User: How can a small helical binder grip a surface where acidic side chains, which prefer water, lie among prolines and aromatic rings? The target is the archaeal Activator of Hsp90 ATPase homologue 1/2-like C-terminal domain-containing protein.

Target sequence: MDPRILRKEVITSALIADVWTIWTTPEGITSFLAPKANIKLEVQGPYEIFFDPEAPLGFRGTEGCKLLGFDPMKILSAEWKAPPEFPNVRRQNTRVDIYFERVEALSKVRVEHSAWQEGEEWDAAYEFFDRAWDLDLARMQQRLSSGPIDWRKPYVPAWHRLHEQRIRDHVPVETPKQRLQ

Starting minibinder: MRKLTRAEVERIARELLSPEQRRRLRRYLARLPPDLDDAAAASALRYAMFGWGHFTPSDEIRRAIARFRR

Predicted complex (target, then binder):
Amino acid sequence: MDPRILRKEVITSALIADVWTIWTTPEGITSFLAPKANIKLEVQGPYEIFFDPEAPLGFRGTEGCKLLGFDPMKILSAEWKAPPEFPNVRRQNTRVDIYFERVEALSKVRVEHSAWQEGEEWDAAYEFFDRAWDLDLARMQQRLSSGPIDWRKPYVPAWHRLHEQRIRDHVPVETPKQRLQ
Amino acid sequence: MRKLTRAEVERIARELLSPEQRRRLRRYLARLPPDLDDAAAASALRYAMFGWGHFTPSDEIRRAIARFRR
């Protein structure tokens, strides 16, 4: 059975250097991805993203994750970590590779989230991240076009609000199909 | 102000969360310290409702905690 890879791709008119900077600096990450971050751009440097800084210590995000490697404006590779509701998945780091490519006058950003294992909890975590990456990349595009996300009123696209409404109204939510290579 | 227990957070959750969201909350609370200040309790309720990175501050959640403490 081939290992699965979660793949996402978006196009932006932003300069590739600007896209690179927002993924590789604490100020950049906190402008679109999470309210707080601890990042140092060096191999084995911290690449910690605190999605919920109000949670208790150790439960805020990707604590302990490190940068695995990079080639400026081409690829960033880092460890990633699931939220605490997936305790067996969270015990093991996953891998995220972010590719940056100029395509004519535009910049393409491709996310590959790998190192998934088999099992029901792994399936649930995969579905969680499939939706989370769509939101994250929508926020990246919003940041690049309109400036930093205000974490007091963070940008949420309409399709995401509709999903939240269906959950709150107890309407079944369709599980997105897993994407295969 | 005294911290909220898991049982108290779950009681607050009854007015805010669907049964599915309450199951998510229980799984999450089991991994957290047993007693939470209001910020951490609000964080757990918000996570159960929306997951990571998904929200605005919720006045609904803050009001529910406040009502419970009255």

Advisor: It has to cover nonpolar surface while leaving charged groups either wet or paired. Each trial is compared with the reference, the best design so far. All structures and binding outcomes here are predictions, with no measurements behind them.

User: What does A39K/T56M do?

Advisor: The binder's A39, in helix 3, grazes target E54, and its loop residue T56 grazes target R152, K153 and P154. The pair is predicted to boost binding greatly and becomes the reference. K39 now rests against E54, and M56 against target W151. Flexible, nonpolar methionine plausibly suits that ring, but neither mutation can be credited alone.

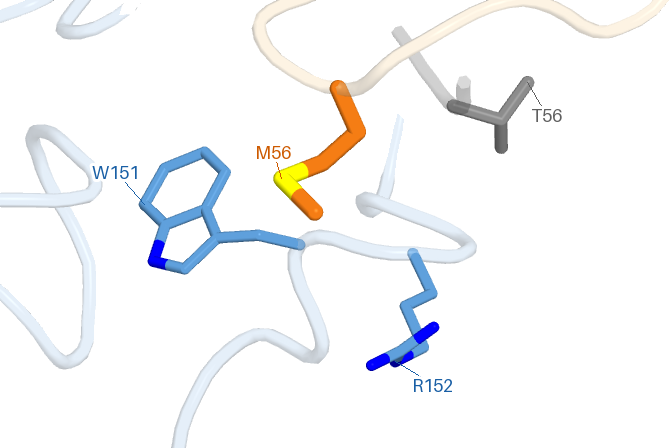
T56M near target W151 and R152, with the old binder laid onto the new pose, the old side chain gray, the new one orange and target residues blue. Only one of the repeated predictions is pictured each time, with dashes for its possible hydrogen bonds; only those that persist from model to model count as bonds in the text.

User: What about F55Y, next door?

Advisor: This loop phenylalanine contacts target P35, F51 and W151. Predicted binding is about the same, so the reference stays. The pose shifts and Y55 finds no steady partner, suggesting that those ring contacts are dispensable.

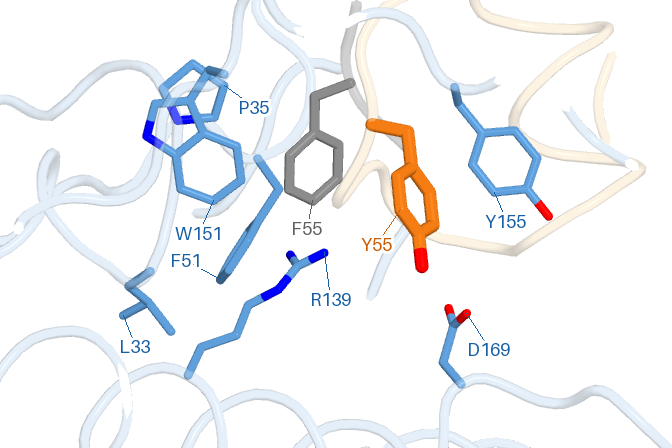
F55Y with target L33, P35, F51, R139, W151, Y155 and D169.

User: And Y47N?

Advisor: Y47, in helix 3, lies against target E85 and hydrogen bonds to it. The calculation strongly disfavors the mutation and yields no reliable pose. Asparagine can form hydrogen bonds too, but probably lacks the reach and packing surface of tyrosine.

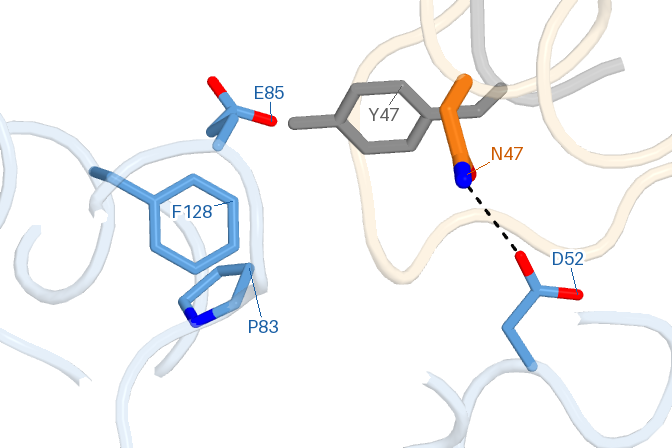
Y47N with target D52, P83, E85 and F128.

User: How does R46Y/P57N fare?

Advisor: R46, in helix 3, forms salt bridges with target D52 and E54, while the binder's loop residue P57 brushes E54. Together the mutations are predicted to diminish binding sharply, and the binder's placement becomes uncertain. Losing a positive charge beside two acids is a plausible cause, though removing proline could also loosen the loop.

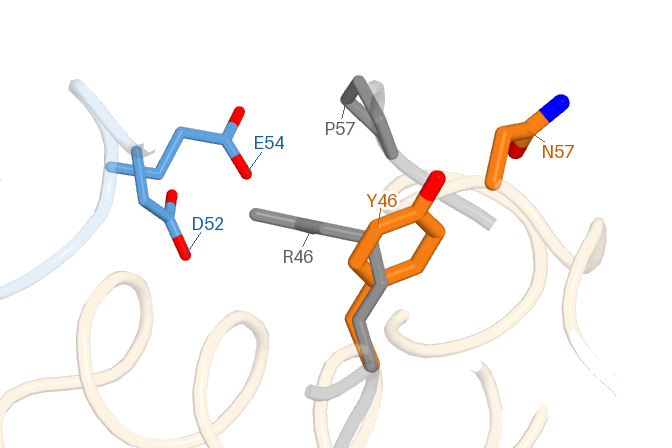
R46Y/P57N near target D52 and E54, with the variant laid onto the earlier design's pose.

User: What happens with S43A?

Advisor: S43, in helix 3, hydrogen bonds to target D52 and touches E54 and A55. Alanine is favored by the calculation and is carried forward. It keeps only the A55 contact, but in the shifted pose binder R24 regains a salt bridge to target E85, and both R24 and R27 pack against that glutamate. These contacts, or alanine's preference for helices, may outweigh the lost hydrogen bond.

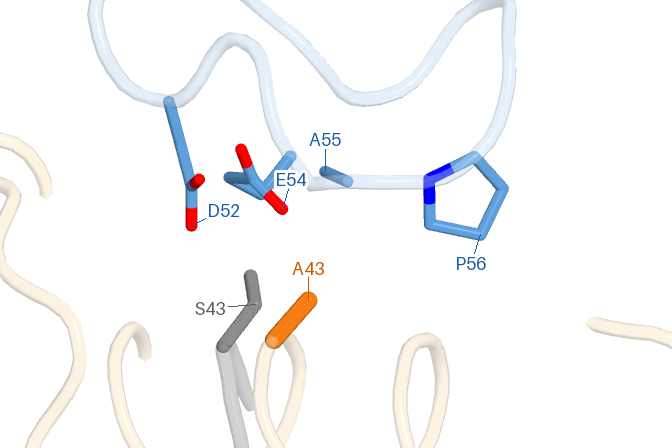
S43A with target D52, E54, A55 and P56.

User: What about R27Q/E60L?

Advisor: R27, in helix 2, lies along target E85 and pairs with its charge; E60, in helix 4, just reaches target R168. This variant is strongly disfavored by the calculation. The pose moves, Q27 touches E85 without a salt bridge, and L60 meets target I167 and R168. The lost charge pair may matter, but the two mutations' effects cannot be separated.

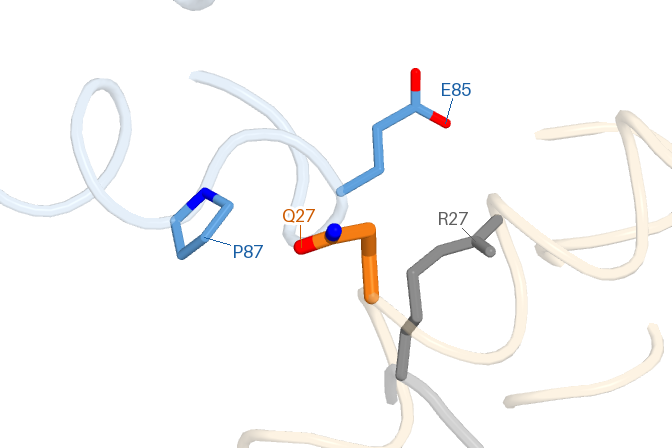
R27Q with target E85 and P87.

User: And Q21W?

Advisor: Q21, in helix 2, makes only glancing contact with target I167 and R168. Tryptophan is predicted to diminish binding greatly. No dependable pose emerges, so it is only an inference that the large ring lacks room beside this target helix.

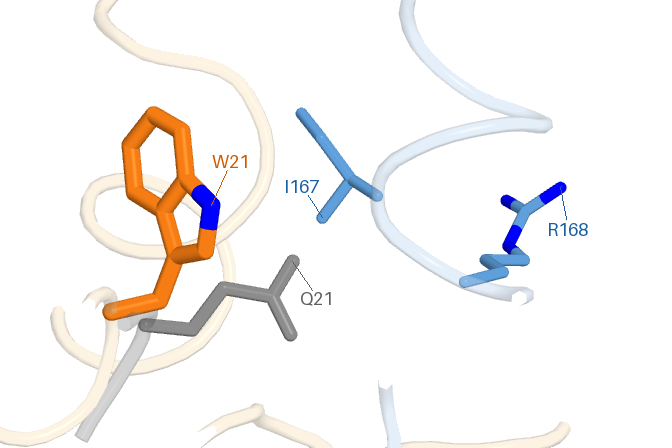
Q21W with target I167 and R168.

User: What does R27V do on its own?

Advisor: It replaces the arginine paired with target E85, and the calculation disfavors it. V27 touches target E85 and P87, but the pose shifts and binder R24 also loses its salt bridge. Binder R23 pairs with E85 instead, while binder E20 brings a like charge close. Nonpolar contact seems a poor substitute for the original charge pairing.

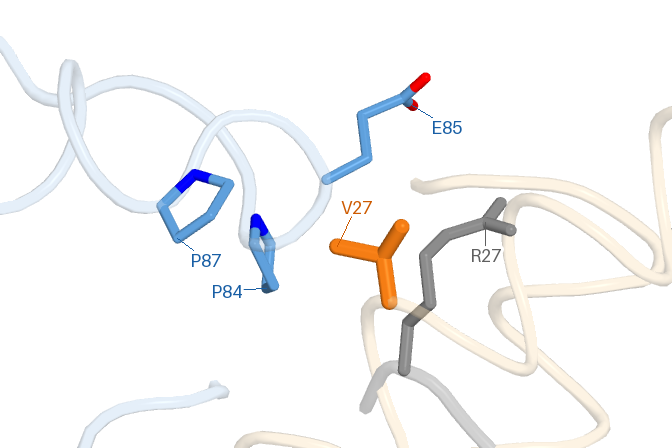
R27V with target P84, E85 and P87.

User: How about R24E?

Advisor: R24, a helical turn from R27, also rests on target E85 and forms a salt bridge with it. Reversing its charge is predicted to diminish binding severely. The complex cannot be modelled with confidence, but repulsion between the two glutamates is a likely reason.

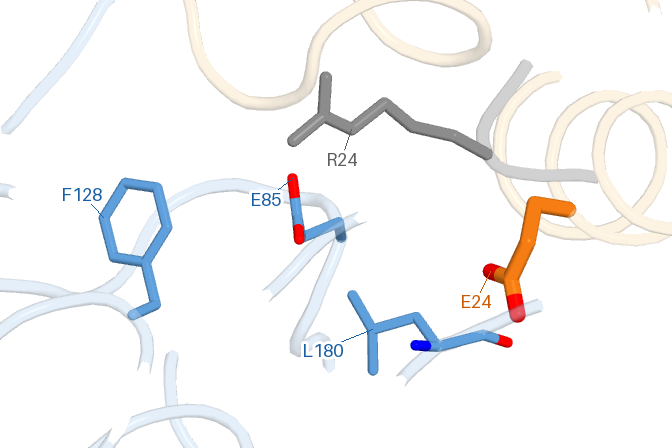
R24E with target E85, F128 and L180.

User: What comes of R27T/F55I?

Advisor: In the current reference, R27 pairs with target E85, and F55 lies against target P35, D52, P53 and E54. The combination is disfavored by the calculation. T27 touches E85 without the salt bridge, I55 merely skims target P154, and binder K39 sits near the like charge of target R60. The result for R27V makes the lost arginine a reasonable suspect, although I55 may contribute.

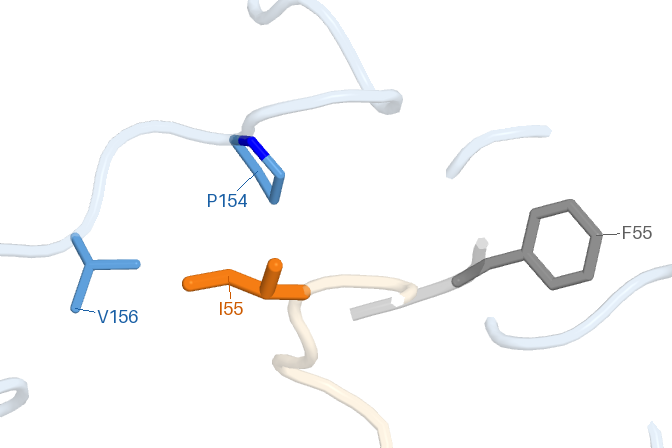
F55I near target P154 and V156, with the old binder laid onto the new pose.

User: And L32K?

Advisor: L32, in the loop after helix 2, covers target P56 and F59. The calculation heavily disfavors lysine and gives no trustworthy arrangement of the chains. These nonpolar rings probably suit leucine because they offer a charged group nothing in exchange for the water it sheds.

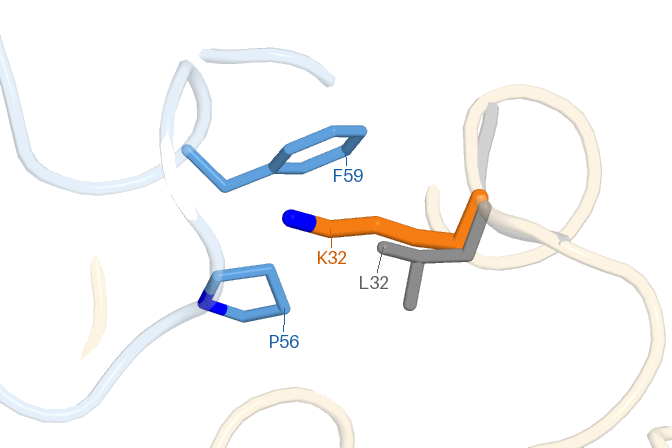
L32K near target P56 and F59, with the variant laid onto the earlier design's pose.

User: What about Y47I?

Advisor: Y47 now contacts target P83 and E85, still hydrogen bonding to the latter. Isoleucine is predicted to diminish binding greatly, leaving the pose unresolved. Taken with Y47N, this suggests that neither polarity nor nonpolar bulk is enough, whereas tyrosine offers both a flat ring and a far-reaching hydroxyl.

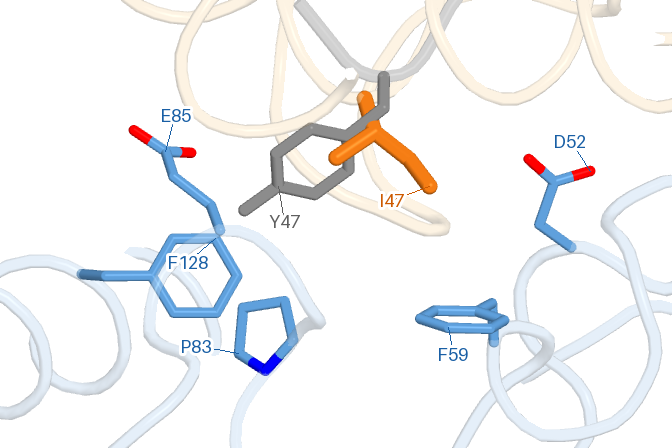
Y47I with target D52, F59, P83, E85 and F128.

User: How does R24L/H54Y turn out?

Advisor: R24 pairs with target E85, while the binder's loop residue H54 touches target P154 and V156 and hydrogen bonds to E164. The double mutation is strongly disfavored by the calculation, and its contacts are too uncertain to describe. Losing the arginine's salt bridge would fit the R24E result, but the larger ring at position 54 could also be responsible.

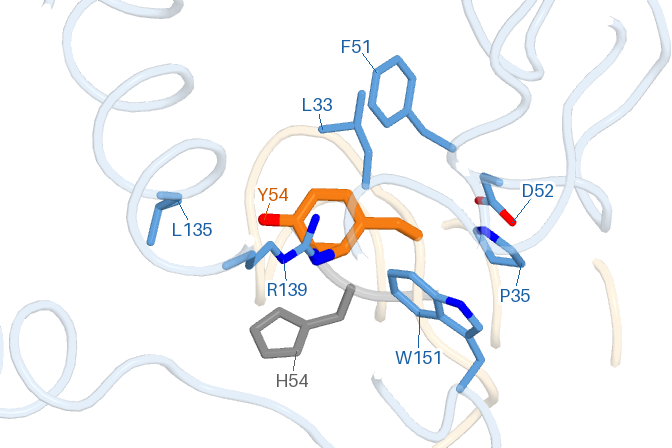
H54Y with target L33, P35, F51, D52, L135, R139 and W151.

User: What does F55N do?

Advisor: It removes the ring that rests on target P35, D52, P53 and E54. Predicted binding is essentially unchanged, and the reference keeps F55. N55 scarcely reaches target P154, while binder E60 gains a salt bridge with target R168. As with F55Y, the phenylalanine's contacts appear to matter little or to be readily replaced.

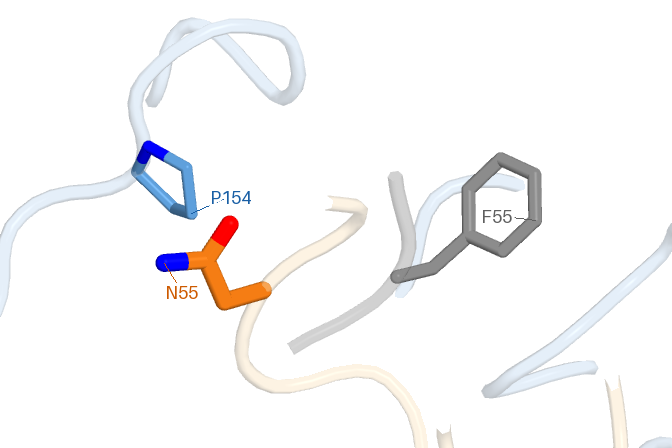
F55N near target P154, with the old binder laid onto the new pose.

User: And Q21Y?

Advisor: Q21 sits at the fringe of target I167 and R168. Tyrosine is predicted to diminish binding sharply, with no convincing pose. Both aromatic replacements fare alike, so a lightly touching position may still have little space to spare.

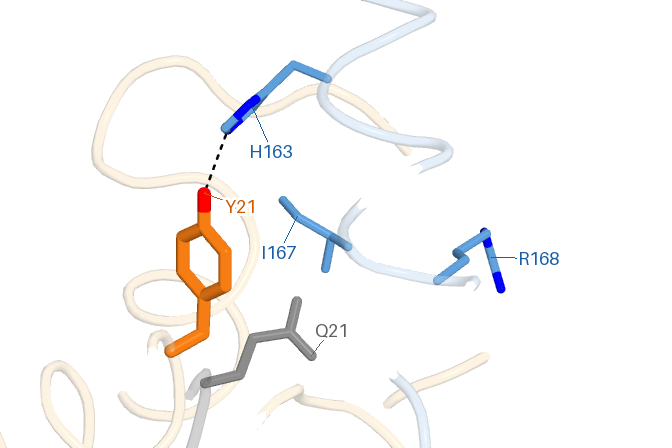
Q21Y with target H163, I167 and R168.

User: What happens with F50N?

Advisor: F50, in helix 3, only brushes target E164. Asparagine is predicted to boost binding and joins the reference. N50 touches E164 just as lightly; elsewhere, binder E60 pairs with target R168 and binder P19 leaves target H170. A small polar group may suit the acidic neighbour better, but the contacts do not settle the reason, since F55N gains the same salt bridge without benefit.

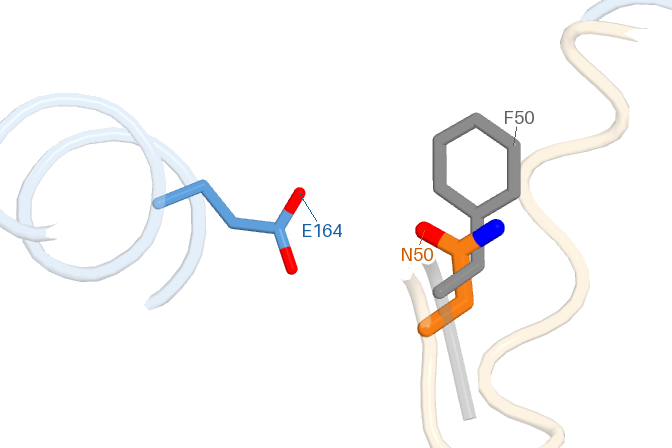
F50N with target E164.

User: Which design ranks highest overall?

Advisor: The one carrying A39K/S43A/F50N/T56M. The calculation strongly favors it over the start and models its interface with confidence.

Its sequence: MRKLTRAEVERIARELLSPEQRRRLRRYLARLPPDLDDKAAAAALRYAMNGWGHFMPSDEIRRAIARFRR

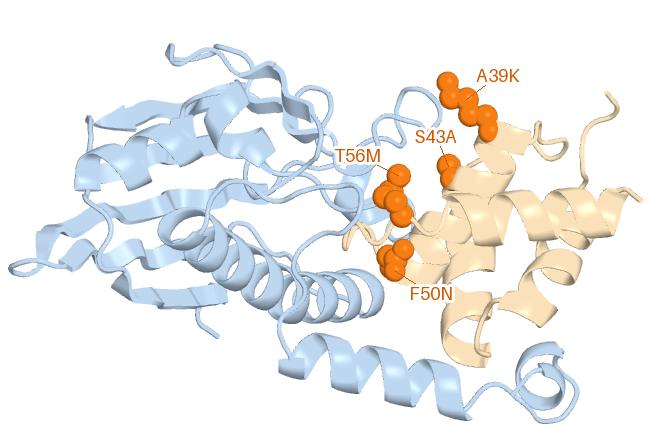
The whole final complex, with the target pale blue, the binder pale orange and the side chains of A39K/S43A/F50N/T56M as orange spheres.

User: So what does this target want from a binder?

Advisor: The predictions favor surrounding target E85 with arginines at binder positions 24 and 27 and a tyrosine at 47, and covering target P56 and F59 with a nonpolar side chain such as L32. Binder R46 pairs with target D52, though its replacement is assessed only alongside another mutation. In the binder's loop, W52 nestles among target F51, R60, G61, P83 and P84, and the G53 backbone hydrogen bonds to target R139; neither position is varied.

The calculation also prefers alanine at binder position 43, asparagine at 50, and K39 with M56 as a pair, while position 55 tolerates tyrosine or asparagine. It argues against large aromatics at 21, an acid at 24, a neutral residue at 27, lysine at 32 and shorter side chains at 47.